# Substitutions in a minibinder against a Bacillota YaaR family protein

Target, a YaaR family protein from Bacillota: MKIREVGSGHSGAIPAKGPDEKGDKPRVDTGAFRDNLVKANYERHEERIAALMQEIEKQGERLTQSLNLKDLQAFKRSVRDFMDEAVEGMLKYSKDSVLDRRGRHRIYVIVKKINRNLEELTEKMRSDQRDRLDILKKVDSIKGLLVDLYT

Starting binder, 69 residues: DEDDEEVIFNFYLYKDGSMRPRRGPADDEEEEPEEDDENVVLAYREEATSDDGYMKALEAFLKLAAELD

All structures and outcomes below come from computational prediction rather than measurement, and real binding may differ.

## The second strand

The first variant combined Met19→Val and Pro21→Ile in the binder's second strand, and it ranked higher than the starting design. Val19 lay against the target's Leu91, as the methionine had. Pro21 had made no consistent contact, whereas Ile21 rested on the target's Glu88 and formed a backbone hydrogen bond with it. Proline lacks an amide hydrogen, so replacing it may have freed the strand to bond in this way, although the two substitutions were not tested separately. The binder's Arg23 also came near the similarly charged Arg80 of the target. Both substitutions were carried forward, and this variant became the current lead.

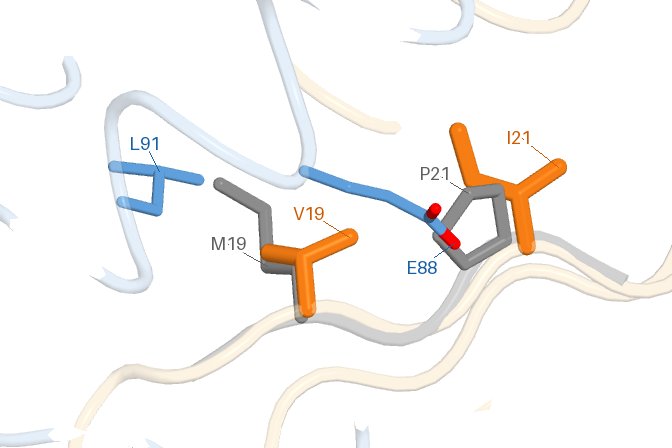
Met19→Val and Pro21→Ile near the target's Glu88 and Leu91, with the old binder overlaid on the new pose and old side chains in gray, new ones in orange and target residues in blue. Dashes in these pictures mark polar contacts in a single prediction; the text counts only contacts that most of the models share.

## The helix and the C-terminal tail

Glu59→Asp together with Leu62→His, both in the binder's helix, ranked far lower than the current lead. Glu59 had lain against the target's Tyr108 and Lys112 and hydrogen-bonded to its Asn115, while Leu62 had sat on a hydrophobic patch formed by the target's Ile107, Tyr108 and Val111. The variant could not be placed on the target with confidence, so its contacts were unknown. A shorter acid might fall short of Asn115, and a polar imidazole would be expected to suit the patch poorly, but the effect could not be assigned to either substitution.

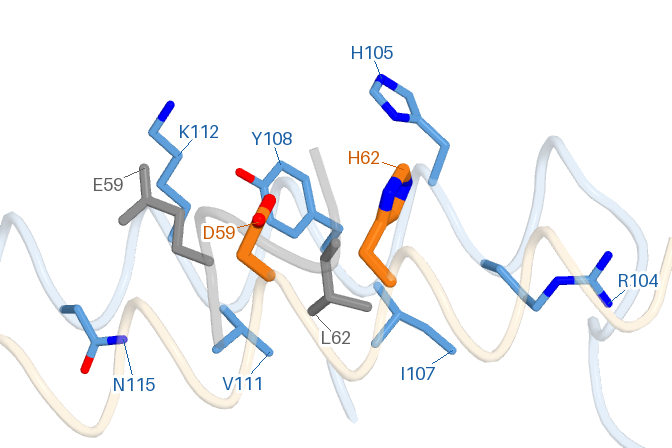
Glu59→Asp and Leu62→His, shown with target residues including Ile107, Tyr108, Val111, Lys112 and Asn115.

With Asp69→Gln at the binder's C-terminus, the ranking was essentially unchanged. Both side chains only grazed the target's Arg101, which suggested that the negative charge contributed little. The pose shifted and the binder's Leu58 came against the target's Val111, without evident benefit. The current lead kept Asp69.

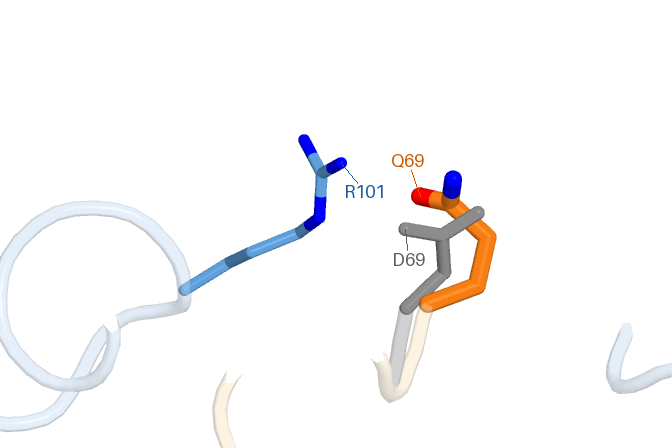
Asp69→Gln beside the target's Arg101, with the old binder overlaid on the new pose.

The helix substitution Leu58→Phe ranked lower. In the current lead, leucine was seated against the target's Met83 and Val87. Phenylalanine kept those partners and also reached the target's Val111, but the pose moved. The larger, more rigid ring may have fitted this hydrophobic surface only by displacing the helix, so that wider contact did not mean a better fit. Leu58 was retained.

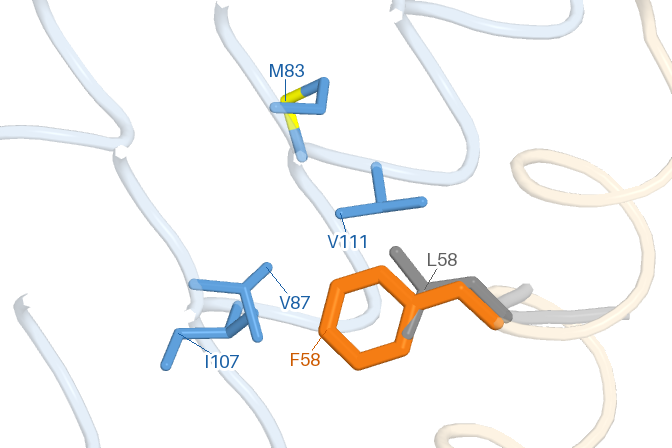
Leu58→Phe among the target's Met83, Val87, Ile107 and Val111, with the old binder overlaid on the new pose.

## The helix and its approach loop

Ser50→Gly, in the loop just before the binder's helix, ranked higher and joined the current lead. Neither residue made lasting contact with the target. Toward the other end of the helix, the binder's Ala66 recovered a contact with the target's Tyr108 that had been present in the starting design. Glycine permits backbone angles that are unfavorable for other residues and may have eased the turn into the helix, but the contacts alone did not explain the result.

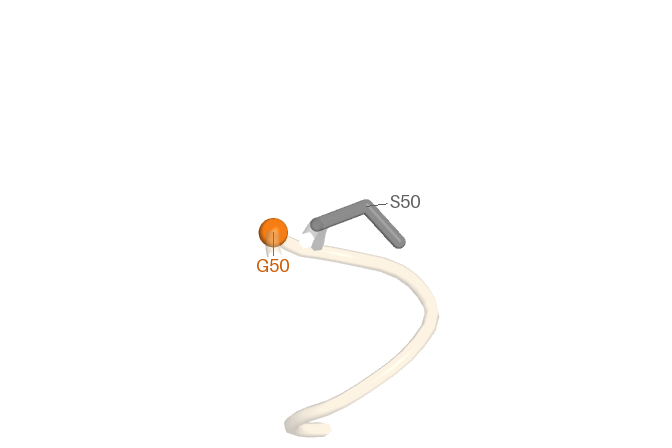
Ser50→Gly, with no target residue close enough to be drawn.

A variant carrying Asp52→Tyr and Lys63→Trp, both in the helix, ranked far lower and was set aside. Asp52 had lain against the target's Lys76 and formed a salt bridge with it. Tyr52 lost that pairing and only brushed the target's Asn115 and Glu119. Trp63 leaned on the target's Tyr108, much as the lysine had.

Elsewhere, the binder's Lys56 gained contact with the target's Asn115, but its Ile21 lost both the packing and the hydrogen bond with the target's Glu88, and its Arg23 moved away from the target's Arg80. Loss of the salt bridge was a plausible cause, although the bulk of either new aromatic ring could also have disturbed the fit.

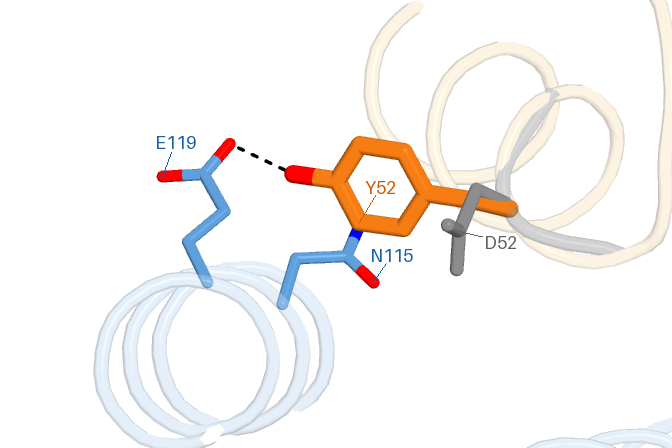
Asp52→Tyr near the target's Asn115 and Glu119, with the old binder overlaid on the new pose.

On its own, Glu59→Ser ranked far lower than the current lead. The glutamate had reached along the target's Tyr108 and Lys112 and hydrogen-bonded to its Asn115, whereas serine made only glancing contact with those residues and with Val111. The salt bridge from the binder's Lys56 to the target's Glu119 also disappeared, and a new contact between the binder's Leu58 and the target's Val111 did not compensate. Position 59 therefore appeared to need a long polar side chain, a reading consistent with the earlier variant that contained aspartate. Glu59 stayed.

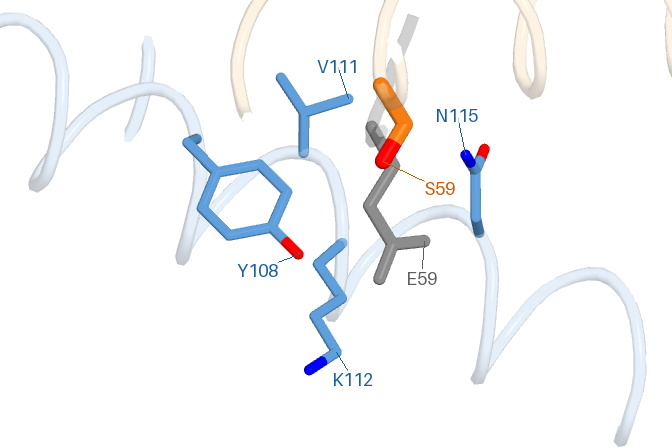
Glu59→Ser facing the target's Tyr108, Val111, Lys112 and Asn115.

## The first strand and the start of the helix

Leu13→Tyr, in the binder's first strand, left the ranking about where it was. Tyrosine lay against the target's Arg104 as leucine had, and an arginine side chain can accommodate either an aliphatic or an aromatic neighbor. The contact between the binder's Ala66 and the target's Tyr108 lapsed without apparent cost, making it an unlikely explanation for the earlier gain with Gly50. The current lead kept Leu13.

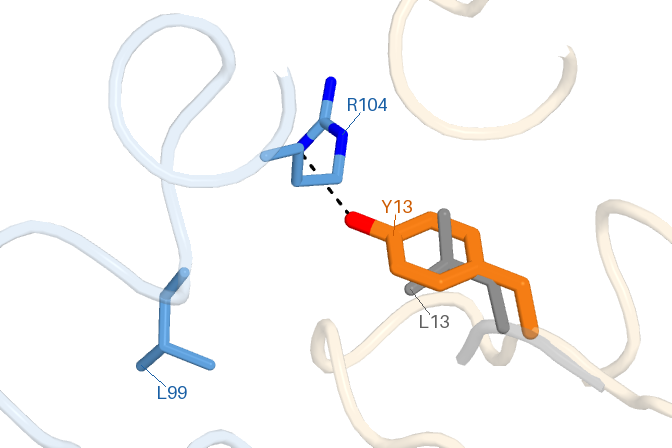
Leu13→Tyr near the target's Leu99 and Arg104.

The variant with Lys56→Ile in the helix ranked lower. Lysine had formed a salt bridge with the target's Glu119, which the short, uncharged isoleucine could not replace, and Ile56 merely skimmed the target's Asn115. The pose shifted, bringing the binder's Leu58 against the target's Val111 and breaking a hydrogen bond between the binder's Tyr54 and the target's Asp84. The charge pair may thus have helped to hold the helix in register. Lys56 was kept.

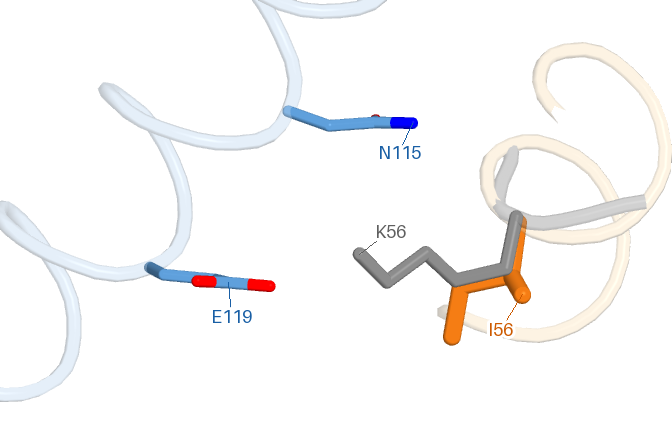
Lys56→Ile beside the target's Asn115 and Glu119.

Asp51→Pro, at the first position of the helix, ranked higher. Aspartate had lain against the target's Arg77 and Arg80 and formed salt bridges with both. Proline gave up those charge pairs but stayed in contact with the arginines and also nestled against the target's Lys76. Its ring may have fitted the aliphatic stems of these basic side chains, and its constrained backbone is generally well suited to the start of a helix. Exposed salt bridges also compete with water, which may have made these ones dispensable. Pro51 was carried into the current lead.

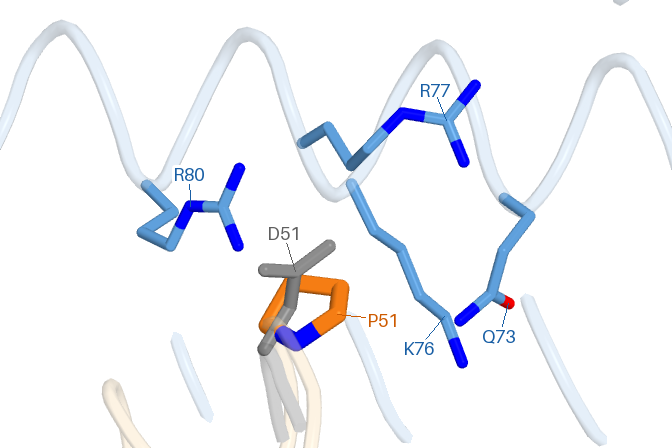
Asp51→Pro with the target's Gln73, Lys76, Arg77 and Arg80.

## The rim of the interface

Asp69→Gln, now made in the lead containing Gly50 and Pro51, again ranked about level. Either residue made only slight contact with the target's Arg101 and Arg104. The backbone hydrogen bond from the binder's Leu68 to the target's Arg104 was lost with no clear penalty, suggesting that the tip of the tail mattered little. The substitution was not adopted.

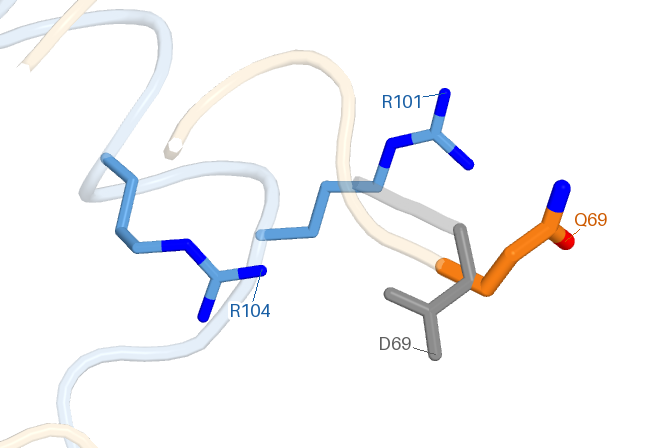
Asp69→Gln near the target's Arg101 and Arg104.

Glu47→Gln, in the binder's third strand, made no appreciable difference to the ranking. Neither residue engaged the target consistently, so removing the charge disturbed no pairing across the interface. Glu47 remained.

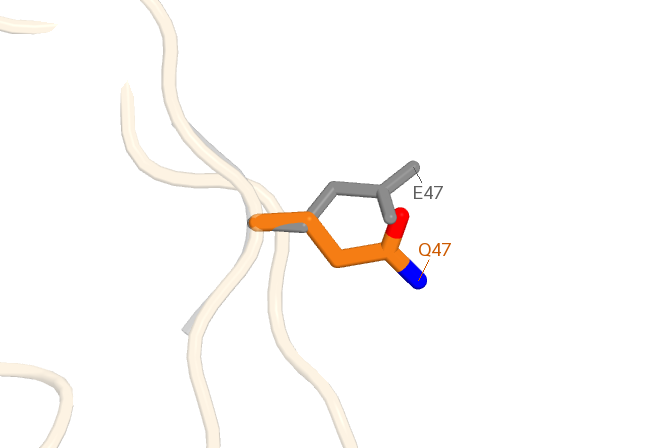
Glu47→Gln, with the old binder overlaid on the new pose and no target residue close enough to be drawn.

The helix variant Lys63→Ala ranked on a par with the current lead and did not replace it. Alanine still touched the target's Tyr108, which suggested that this contact needed only the base of the side chain and not the lysine's length or charge. This tolerance of a small residue did not establish whether the earlier tryptophan had been harmless.

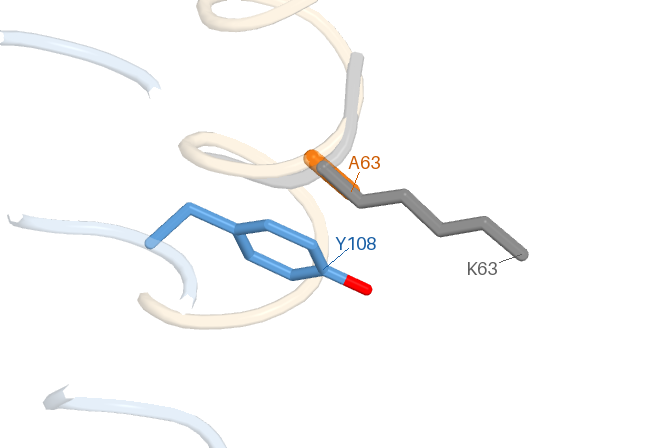
Lys63→Ala against the target's Tyr108.

For Asp16→Asn, in the loop between the binder's first and second strands, the ranking held steady. Aspartate had no persistent partner on the target, and asparagine came only within fleeting reach of the target's Leu99. The loop probably lay too far out for this small change to matter, and Asp16 was kept.

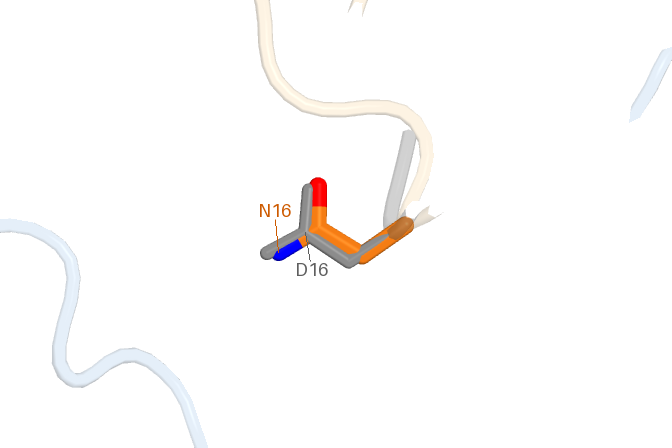
Asp16→Asn, with the old binder overlaid on the new pose and no target residue close enough to be drawn.

Combining Lys63→Ala with Asp69→Gln gave a ranking similar to that of the current lead. Ala63 maintained the contact with the target's Tyr108, and Gln69 stayed at the fringe of the target's Arg101 and Arg104, like the aspartate before it. Substitutions that were neutral separately were also neutral together, and neither was carried forward.

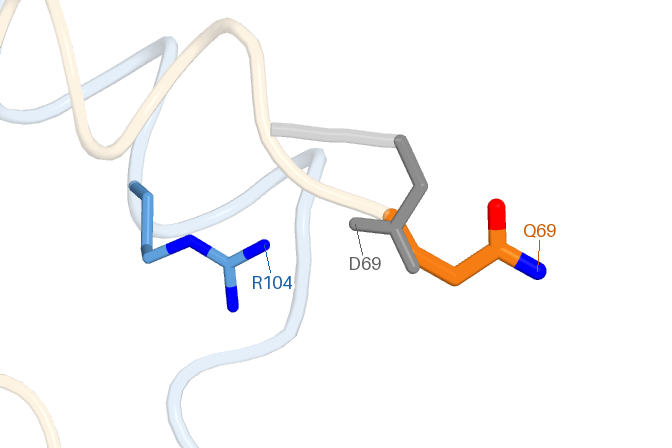
Asp69→Gln, from the variant that also carried Lys63→Ala, beside the target's Arg104.

Asp16→Ser ranked neither clearly higher nor lower. Where aspartate had made no regular contact, serine lightly brushed the target's Leu99, as asparagine had. The position seemed indifferent to the choice among these small polar residues, and the current lead was unchanged.

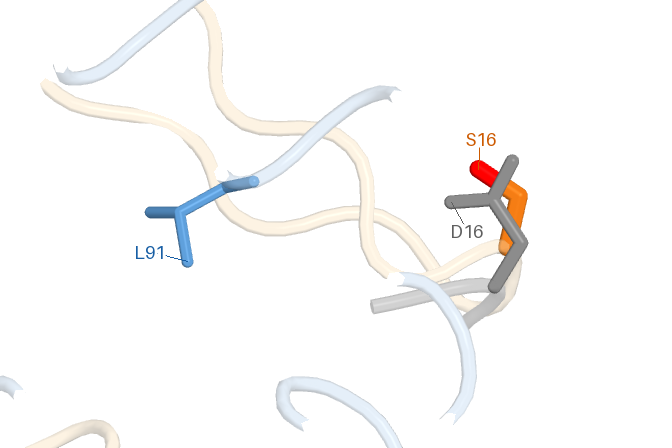
Asp16→Ser, shown with the target's Leu91.

## The resulting interface

The best design overall carried Met19→Val, Pro21→Ile, Ser50→Gly and Asp51→Pro. It ranked far higher than the starting design, and its interface was predicted with confidence.

Final binder sequence: DEDDEEVIFNFYLYKDGSVRIRRGPADDEEEEPEEDDENVVLAYREEATGPDGYMKALEAFLKLAAELD

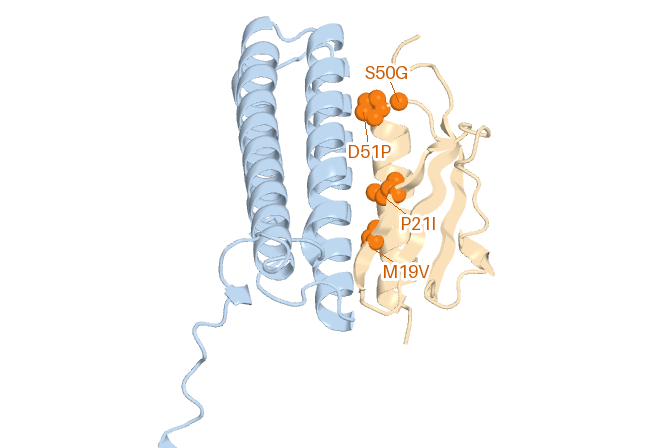
The whole final complex, with the target in pale blue, the binder in pale orange and the side chains that differ from the start as orange spheres.

The predictions favored a binder helix with a hydrophobic face laid across the target's Met83, Val87, Ile107, Tyr108 and Val111. The binder's Met55, Leu58 and Leu62 supplied that face, and leucine was preferred to phenylalanine at position 58. Met55 was never varied, and Leu62 was changed only alongside another residue, so their roles rested mainly on modelled contacts.

Around this core, the predictions favored polar side chains able to reach specific partners. The clearest case was the binder's Glu59, which bonded to the target's Asn115, followed by its Lys56, which paired with the target's Glu119. The binder's Asp52, opposite the target's Lys76, also appeared worth keeping, though it was not tested alone. At the start of the helix, glycine at position 50 and proline at 51 were preferred, even at the cost of the salt bridges made by Asp51. In the second strand, Val19 and Ile21 were favored as a pair, with the backbone at position 21 bonding to the target's Glu88.

The final model also contained salt bridges from the binder's Asp3 and Arg23 to the target's Arg77 and Asp84, respectively, and contacts from its Tyr54 to the target's Arg80 and Asp84. The backbone of its Ala65 and Leu68 hydrogen-bonded to the target's Arg104. None of these binder residues was substituted. Binder positions 13, 16, 47, 63 and 69 accepted conservative or otherwise modest changes without gain. The predictions argued against shortening Glu59, replacing Lys56 with a hydrophobic residue or enlarging Leu58, and against the pairs Asp59 with His62 and Tyr52 with Trp63.